# Designing an antibody Fv against a bacterial V-type ATPase F subunit

The surface covered by this antibody combined a helical patch, rich in charged side chains, with a neighbouring loop. It belonged to the F subunit of a bacterial vacuolar H+-transporting two-sector ATPase.

Target sequence: MDFYVIGDEHMVLGFGLVGIPGTIVSSGDQMLDEIKSVIEKNVKIIMVNERIADSVRDKIETMILKMDFPLVIEIPDRNGPLPDRKSLRELLKSSIGFSL

Starting Fv, with heavy chain (HC) and light chain (LC) variable domains: VH: EVQLQESGPSLVKPSQTLSLTCSVTGDALSGYAISWIRKFPGNKLEYMGYINFIGKTGYHPSLKSRISITRDTSKNQYYLQLNSVTTEDTATYYCARGGLTYWGQGTSVTVSS VL: DIVLTQSPATLSVTPGDSVSLSCRASQSIDDFLHWYQQKSHESPRLLIKYASQSVSGIPSRFSGSGSGTDFTLSINSVETEDFGMYFCQQSIGVLFTFGGGTKLEIK

Folding the sequences together gives this model.
């Protein structure tokens, strides 16, 4: 199962330490453009920075509502780098209600 | 490769219910987001509605009283039901997935006495 | 409802001509606009996504532009295989809508 991160530098570099690829963005519009690009890469789960996603949340939800993949989950700023797979499992469980 | 195929009757009488099936083959996903679209004589397309990968539906307001989209994920089949049809429901019906990226072949339905 | 208005309704051209097809939205849809080609007896084929993004397997003579409410599909040097119907479709709303179509036909 493939993961991808779209967020600030801290988040992207943090997830990079556990082998999860990502793109650094600084605005909601940049995030939307990157989601469009990442969908083409057969990614199953996109993790997005919650603060950056806030201004475009409705557009993200509309974009994924009728797609087979990916799931998009929001990661709060305070969650920094994700250090292990137990943490990823817990985030996925808490985010399963995103848009659903 | 995932493929979509519509099936059902080609002729339906007015006031009857149109029932179509979209069969999804070629992959083992437990559920897809499927949309139904129809093309009228005269080349007009109408988005009819969807069922998303968790089974939530949404319908075109003009059809909302007559349409039902359902599924059986164990069979990878998705169903369109349109009640109380009239000759104005004569169209080619398509199912599509991936935000309308992948379309079935379409099935032609005529509503006539 | 987000209404998409396509113009012209019919466009007659000679192979080798370059053409532009217009799609106008009744409200801003950002770049959530997609273009489809449909030939006789075929299913619609996605040509351009998100106003201007290329689609794998689509000839480079097809390009798209626009944002907000005004969108254009351009076909550089039309080929005989390009004749048929062209539709725009918006994906910003929960329910998608289509334009009325433009028929591209041989002069």
């Amino acid at each position: 199962m493939d993961f991808y991160v779209i967020g600030d530098e801290h988040m992207v570099l943090g997830f990079g330490l556990v082998g999860i690829p990502g793109t650094i963005v600084s605005s909601g519009d940049q995030m939307l453009d990157e989601i469009k690009s990442v969908i083409e890469k057969n990614v199953k789960i996109i993790m997005v920075n919650e603060r950056i996603a806030d201004s475009v949340r409705d557009k993200i939800e509309t974009m994924i509502l009728k797609m087979d993949f990916p799931l998009v989950i929001e990661i709060p700023d305070r969650n920094g780098p994700l250090p292990d797979r137990k943490s990823l499992r817990e985030l996925l469980k808490s985010s399963i209600g995103f848009s659903l | 490769e995932v493929q979509l195929q519509e099936s059902g009757p080609s002729l339906v009488k007015p006031s009857q219910t149109l029932s179509l099936t979209c069969s999804v083959t070629g992959d083992a996903l437990s559920g897809y987001a499927i949309s139904w679209i129809r093309k009228f004589p005269g080349n007009k397309l109408e988005y009819m509605g969807y069922i998303n990968f968790i089974g939530k539906t949404g319908y075109h307001p003009s059809l909302k009283s007559r349409i039902s989209i359902t599924r059986d994920t164990s069979k990878n089949q998705y169903y369109l039901q349109l009640n109380s049809v009239t000759t104005e429901d004569t169209a080619t019906y398509y199912c599509a997935r991936g935000g309308l990226t992948y379309w079935g072949q379409g099935t032609s339905v005529t509503v006539s006495s | 409802d987000i209404v998409l208005t396509q113009s012209p309704a019919t466009l007659s051209v000679t192979p080798g001509d370059s053409v532009s097809l217009s799609c106008r939205a009744s409200q801003s849809i950002d770049d959530f606009l997609h273009w489809y080609q449909q030939k006789s007896h075929e299913s619609p084929r996605l040509l351009i996504k998100y106003a201007s993004q290329s689609v794998s397997g689509i000839p480079s003579r097809f390009s798209g532009s626009g944002s907000g409410t005004d969108f254009t599909l351009s076909i550089n040097s039309v080929e005989t295989e390009d004749f048929g119907m062209y539709f725009c479709q918006q994906s910003i709303g929960v329910l998608f809508t289509f334009g009325g179509g433009t028929k591209l036909e041989i002069k």

Numbering runs sequentially along each chain, without an antibody numbering scheme. On the target, the helical patch included Asp33, Lys36, Glu40, Lys59 and Thr62 through Leu65, and the loop included Lys66, Met67 and Asp68. Broadly, the LC lay over the helices and the HC over the loop.

All structures and outcomes here were computed, not measured, with each effect resting on how a predicted interface was rated. Each trial made one swap in the parent sequence, meaning the best design up to that point, and was compared with it.

Trial 1. HC p.Phe53Lys replaced a CDR-H2 ring that rested against target Leu71 and Leu100. With this swap, the target was predicted to be held more tightly. The lysine gave up those leucines, hydrogen bonded to the backbone of target Met67 and lay against Asp68, while HC Leu29 lost touch with target Phe69. A flexible, polar side chain may have suited the edge of this loop better than a bulky ring. The variant became the parent sequence.

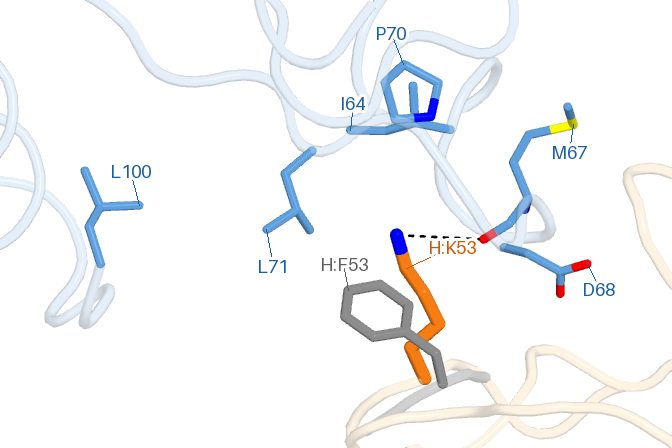
HC p.Phe53Lys near target Met67, Asp68, Leu71 and Leu100, with the old side chain in gray, the new one in orange and target residues in blue. Each close-up shows one of several predicted models, with close polar atoms joined by dashes; the text counts only contacts that most of the models share.

Trial 2. HC p.Gly99Leu added a side chain in CDR-H3, where the glycine's backbone hydrogen bonded to the backbone of target Lys66. The modelled complex formed less readily, and the swap was dropped. The variant could not be placed reliably on the target, so its contacts were unknown. Glycine allows close approach and unusual backbone angles, and leucine may have compromised either.

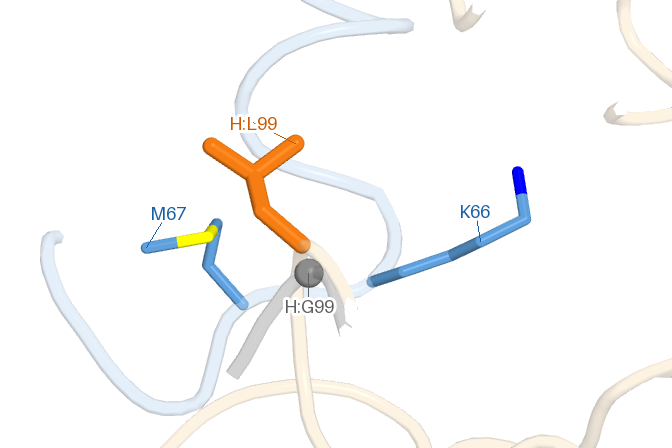
HC p.Gly99Leu laid onto the parent's pose, beside target Lys66 and Met67.

Trial 3. LC p.Phe96Asp put an acid in place of a CDR-L3 ring that leaned on target Lys66. For predicted binding, the swap was beneficial. The aspartate formed a salt bridge with Lys66, and HC Leu29 regained its contact with target Phe69. Phenylalanine could offer the lysine a surface but no countercharge, so the new pairing was the likely source of the gain. This swap joined the parent sequence.

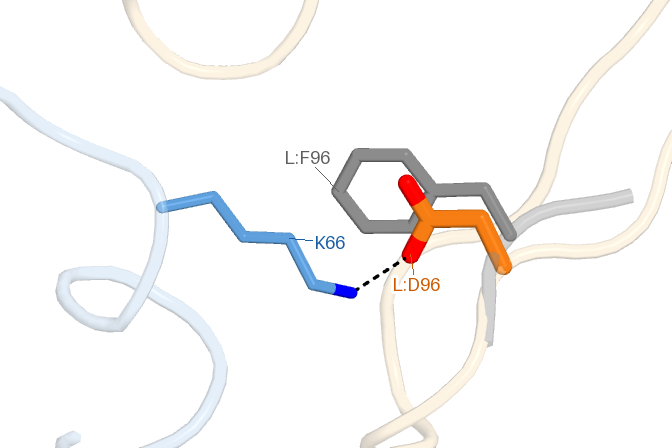
LC p.Phe96Asp beside target Lys66.

Trial 4. LC p.Lys49Arg exchanged one basic residue for another at a framework position that formed a salt bridge with target Glu40. Upon this swap, the computed complex formed about as readily as before. Arginine made the same bridge, suggesting that either positive group could serve. The parent sequence kept its lysine.

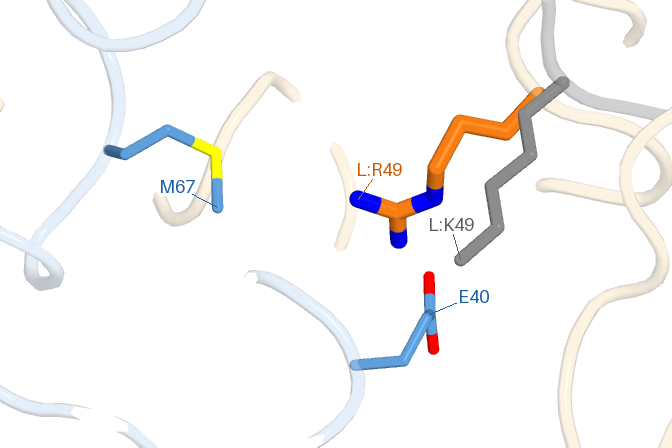
LC p.Lys49Arg with target Glu40 and Met67.

Trial 5. LC p.Gln53Met altered a CDR-L2 residue that only grazed target Lys36 and Glu40. The swap was predicted to be favorable for binding. Methionine settled against both residues. Although their tips are charged, lysine and glutamate have hydrocarbon stems, and a pliable nonpolar chain probably covered these better than glutamine's amide did. The methionine was carried forward.

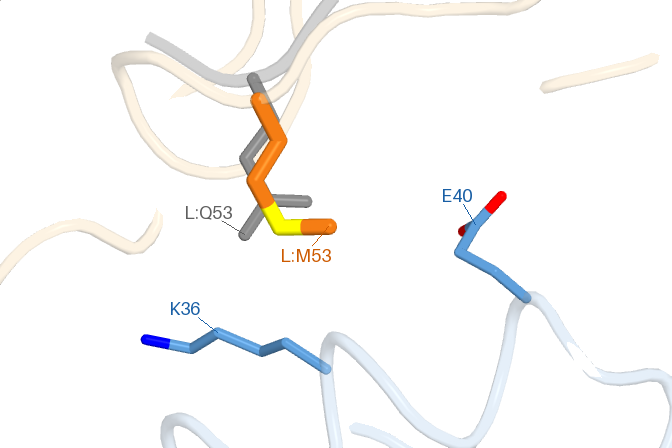
LC p.Gln53Met beside target Lys36 and Glu40.

Trial 6. HC p.Ala33Arg lengthened a small CDR-H1 residue that nestled against target Lys66 and Met67 and hydrogen bonded through its backbone to Asp68. The variant's predicted affinity came out far behind the parent's. Arginine retained only the Lys66 contact, while HC Tyr47 lost Lys66 and HC Tyr50 lost both Leu65 and Lys66. New contacts elsewhere, with target Glu40, Thr62 and Asp68, did not compensate. The long side chain probably crowded the loop, and its positive charge beside Lys66 may have added to the cost. Alanine stayed.

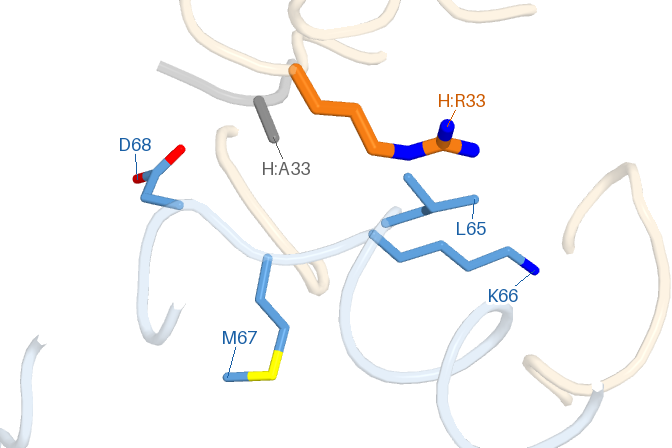
HC p.Ala33Arg along target Leu65, Lys66, Met67 and Asp68.

Trial 7. HC p.Arg97Asn changed the CDR-H3 residue that formed a salt bridge with target Asp68. The model had the target held far more weakly. Asparagine found no lasting partner, HC Tyr47 parted from target Lys66, and HC Tyr50 and Asn52 parted from Leu65. Shorter and uncharged, asparagine could not replace the bridge, which apparently helped seat the whole loop. The swap was discarded.

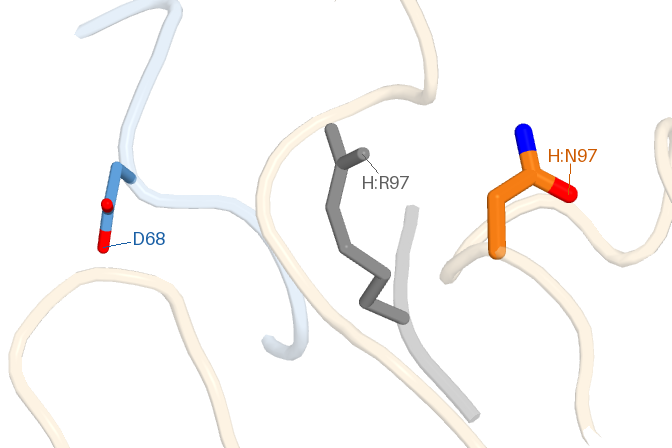
HC p.Arg97Asn near target Asp68.

Trial 8. LC p.Ser91Asp introduced an acid at a CDR-L3 position that just brushed target Thr62. The complex was expected to form less readily with this swap. The aspartate made no consistent contact with the target, and the contacts offered little explanation. One possibility was the cost of placing a charge near the interface without a partner. Serine was retained.

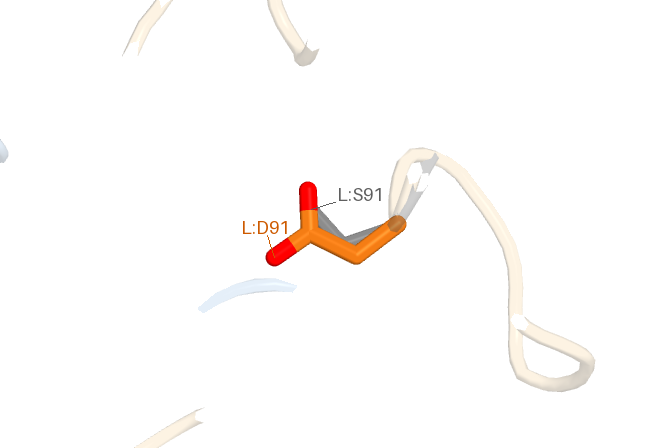
LC p.Ser91Asp, with no target residue close enough to be drawn.

Trial 9. HC p.Ala33Leu placed a branched, uncharged side chain where alanine met target Lys66, Met67 and Asp68. For computed binding, this was severely detrimental. Leucine kept the Lys66 contact and the backbone bond to Asp68, but lost Met67. HC Tyr47 came away from target Lys66 and HC Tyr50 from Leu65, although LC Gly93 gained a backbone hydrogen bond to Lys66. Since leucine and arginine disrupted some of the same neighbours, bulk seemed the common problem. The parent sequence was unchanged.

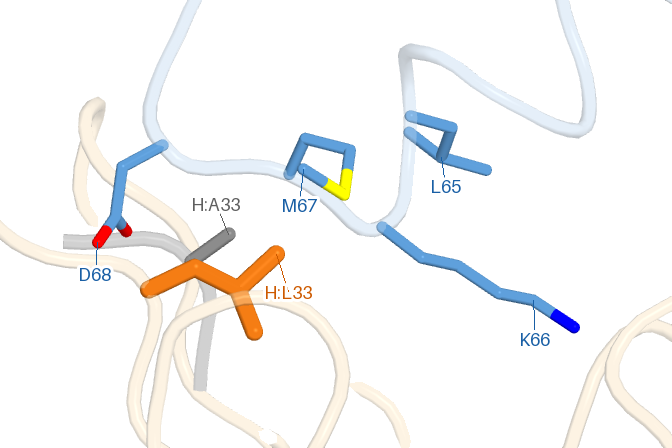
HC p.Ala33Leu along target Leu65, Lys66, Met67 and Asp68.

Trial 10. LC p.Phe32Leu trimmed a CDR-L1 ring that lay against target Lys59 and Met63. Upon this swap, the modelled complex formed far less readily. Leucine only skimmed target Lys36 and Met63, and HC Tyr47 lost its contact with target Lys66. Being hydrophobic was evidently insufficient, and the ring's broad face was probably needed to cover this part of the helix. Phenylalanine remained.

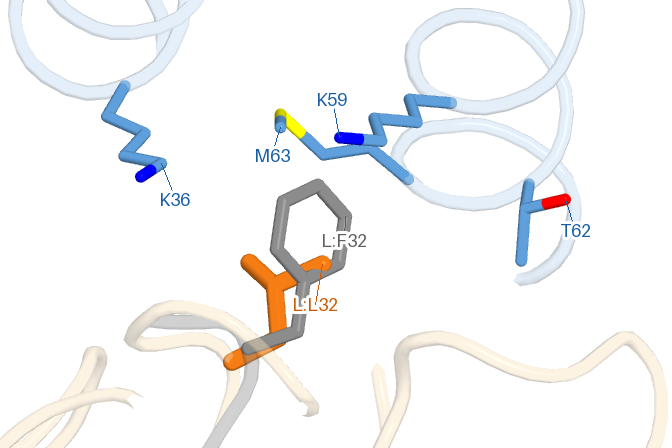
LC p.Phe32Leu among target Lys36, Lys59, Thr62 and Met63.

Trial 11. LC p.Met53Tyr put a ring in place of the methionine spanning target Lys36 and Glu40. The prediction was unfavorable for binding. Tyrosine still touched Lys36 but no longer Glu40. Taken with the original glutamine, this suggested that the site preferred a chain both nonpolar and flexible enough to follow the two stems. The parent sequence kept methionine.

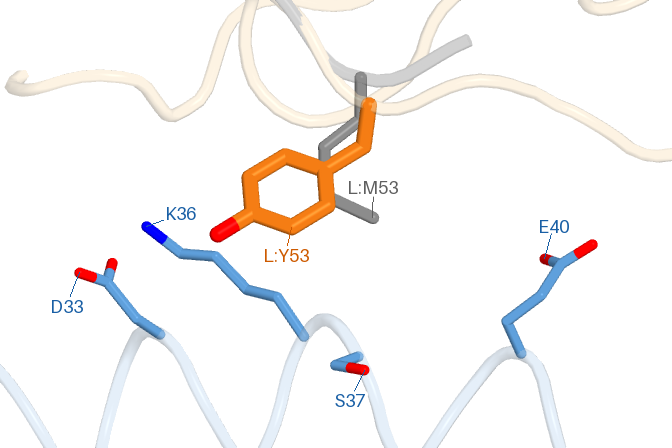
LC p.Met53Tyr near target Asp33, Lys36, Ser37 and Glu40.

Trial 12. HC p.Tyr50Glu replaced a CDR-H2 ring that covered target Leu65 and Lys66. In predicted affinity, the variant came out behind. Glutamate formed a salt bridge with Lys66, and HC Lys53 gained contacts with target Ile64, Leu65 and Met67. However, HC Ala33 lost Met67 and its bond to Asp68, and HC Tyr47 lost Lys66. With LC Asp96 already pairing that lysine, another acid probably added too little to repay the lost packing. The swap was not kept.

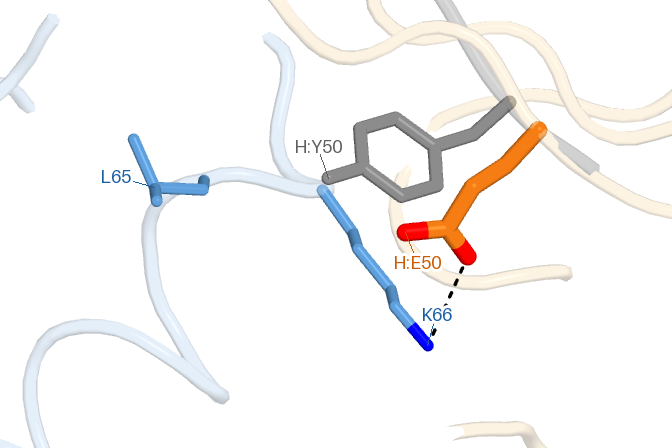
HC p.Tyr50Glu beside target Leu65 and Lys66.

Trial 13. HC p.Lys53Val shortened the residue that hydrogen bonded to the target's Met67 backbone and lay against Asp68. The target was predicted to be held about equally tightly. Valine kept the Asp68 contact without the hydrogen bond. The gain in trial 1 may therefore have owed more to removing phenylalanine than to lysine's charge or bonding. Lysine stayed in the parent sequence.

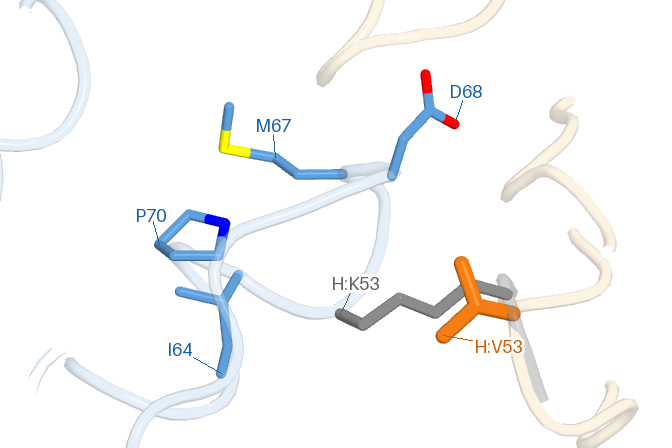
HC p.Lys53Val near target Ile64, Met67, Asp68 and Pro70.

Trial 14. HC p.Tyr32Ser removed a CDR-H1 ring that rested on target Asp68. In the model, the complex formed about as readily as the parent's. Serine scarcely reached Asp68, so the ring's contact seemed to contribute little, unlike the salt bridge from HC Arg97 to the same residue. Tyrosine was left in place.

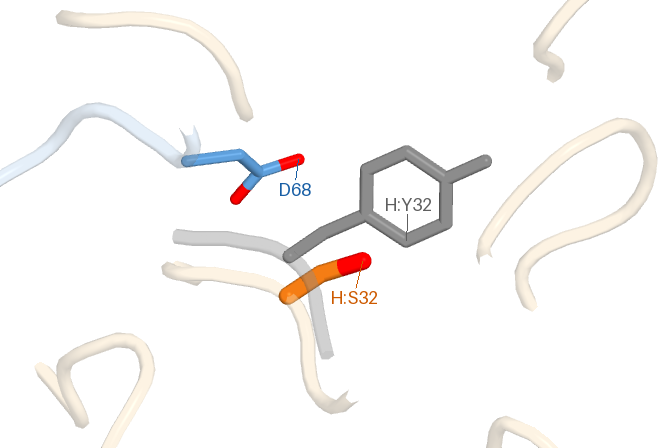
HC p.Tyr32Ser beside target Asp68.

Trial 15. LC p.Ile92Asn made a polar residue of a CDR-L3 isoleucine whose backbone hydrogen bonded to target Thr62. For predicted binding, the swap was detrimental. Asparagine hydrogen bonded to target Lys59, and the Thr62 bond disappeared. The branched isoleucine may have helped hold the backbone in position, making this a poor exchange. The swap was set aside.

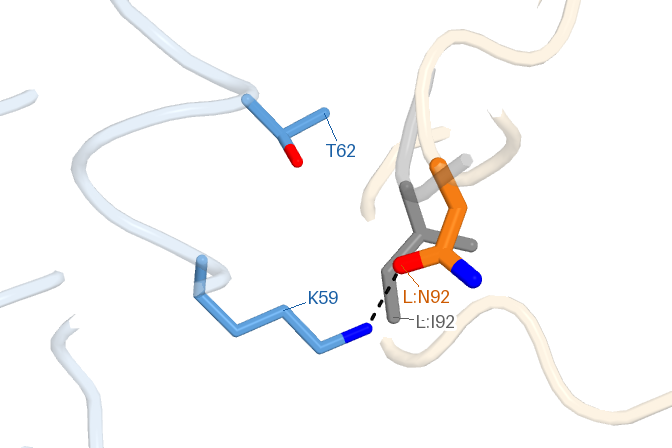
LC p.Ile92Asn with target Lys59 and Thr62.

The best design overall was the parent sequence reached in trial 5, carrying HC p.Phe53Lys + LC p.Phe96Asp + LC p.Gln53Met. Its predicted binding was far better than that of the starting Fv, and its interface was modelled with confidence.

Final sequence: VH: EVQLQESGPSLVKPSQTLSLTCSVTGDALSGYAISWIRKFPGNKLEYMGYINKIGKTGYHPSLKSRISITRDTSKNQYYLQLNSVTTEDTATYYCARGGLTYWGQGTSVTVSS VL: DIVLTQSPATLSVTPGDSVSLSCRASQSIDDFLHWYQQKSHESPRLLIKYASMSVSGIPSRFSGSGSGTDFTLSINSVETEDFGMYFCQQSIGVLDTFGGGTKLEIK

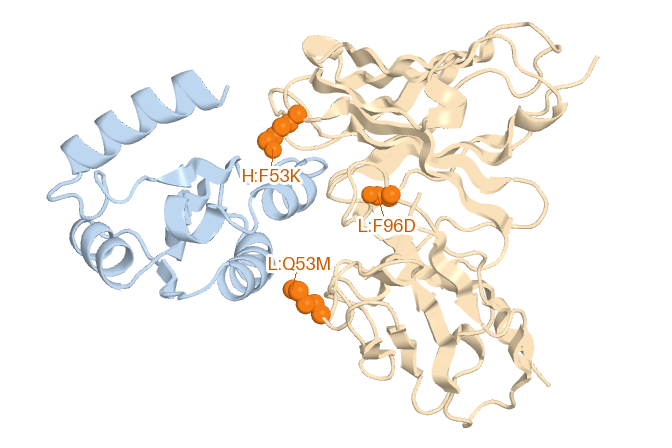
The whole final complex, with the target in pale blue, the binder in pale orange and the side chains that differ from the start as orange spheres.

What this target wanted, according to the predictions, was a close fit around its Lys66 to Asp68 loop. They favored an acid at LC 96 for target Lys66 and a long basic side chain at HC 97 for Asp68, with little bulk alongside: alanine at HC 33 and glycine at HC 99. Aromatic rings were preferred at HC 50, over target Leu65 and Lys66, and at LC 32, over Lys59 and Met63. On the helices, the predictions also favored methionine at LC 53 across target Lys36 and Glu40, and isoleucine at LC 92 by Thr62. There was latitude at LC 49 (lysine or arginine), HC 53 (lysine or valine) and HC 32 (tyrosine or serine). The things to avoid were crowding the loop, removing the charge at HC 97, putting a ring at position 53 of either chain, and adding an acid that lacked a partner or displaced useful packing.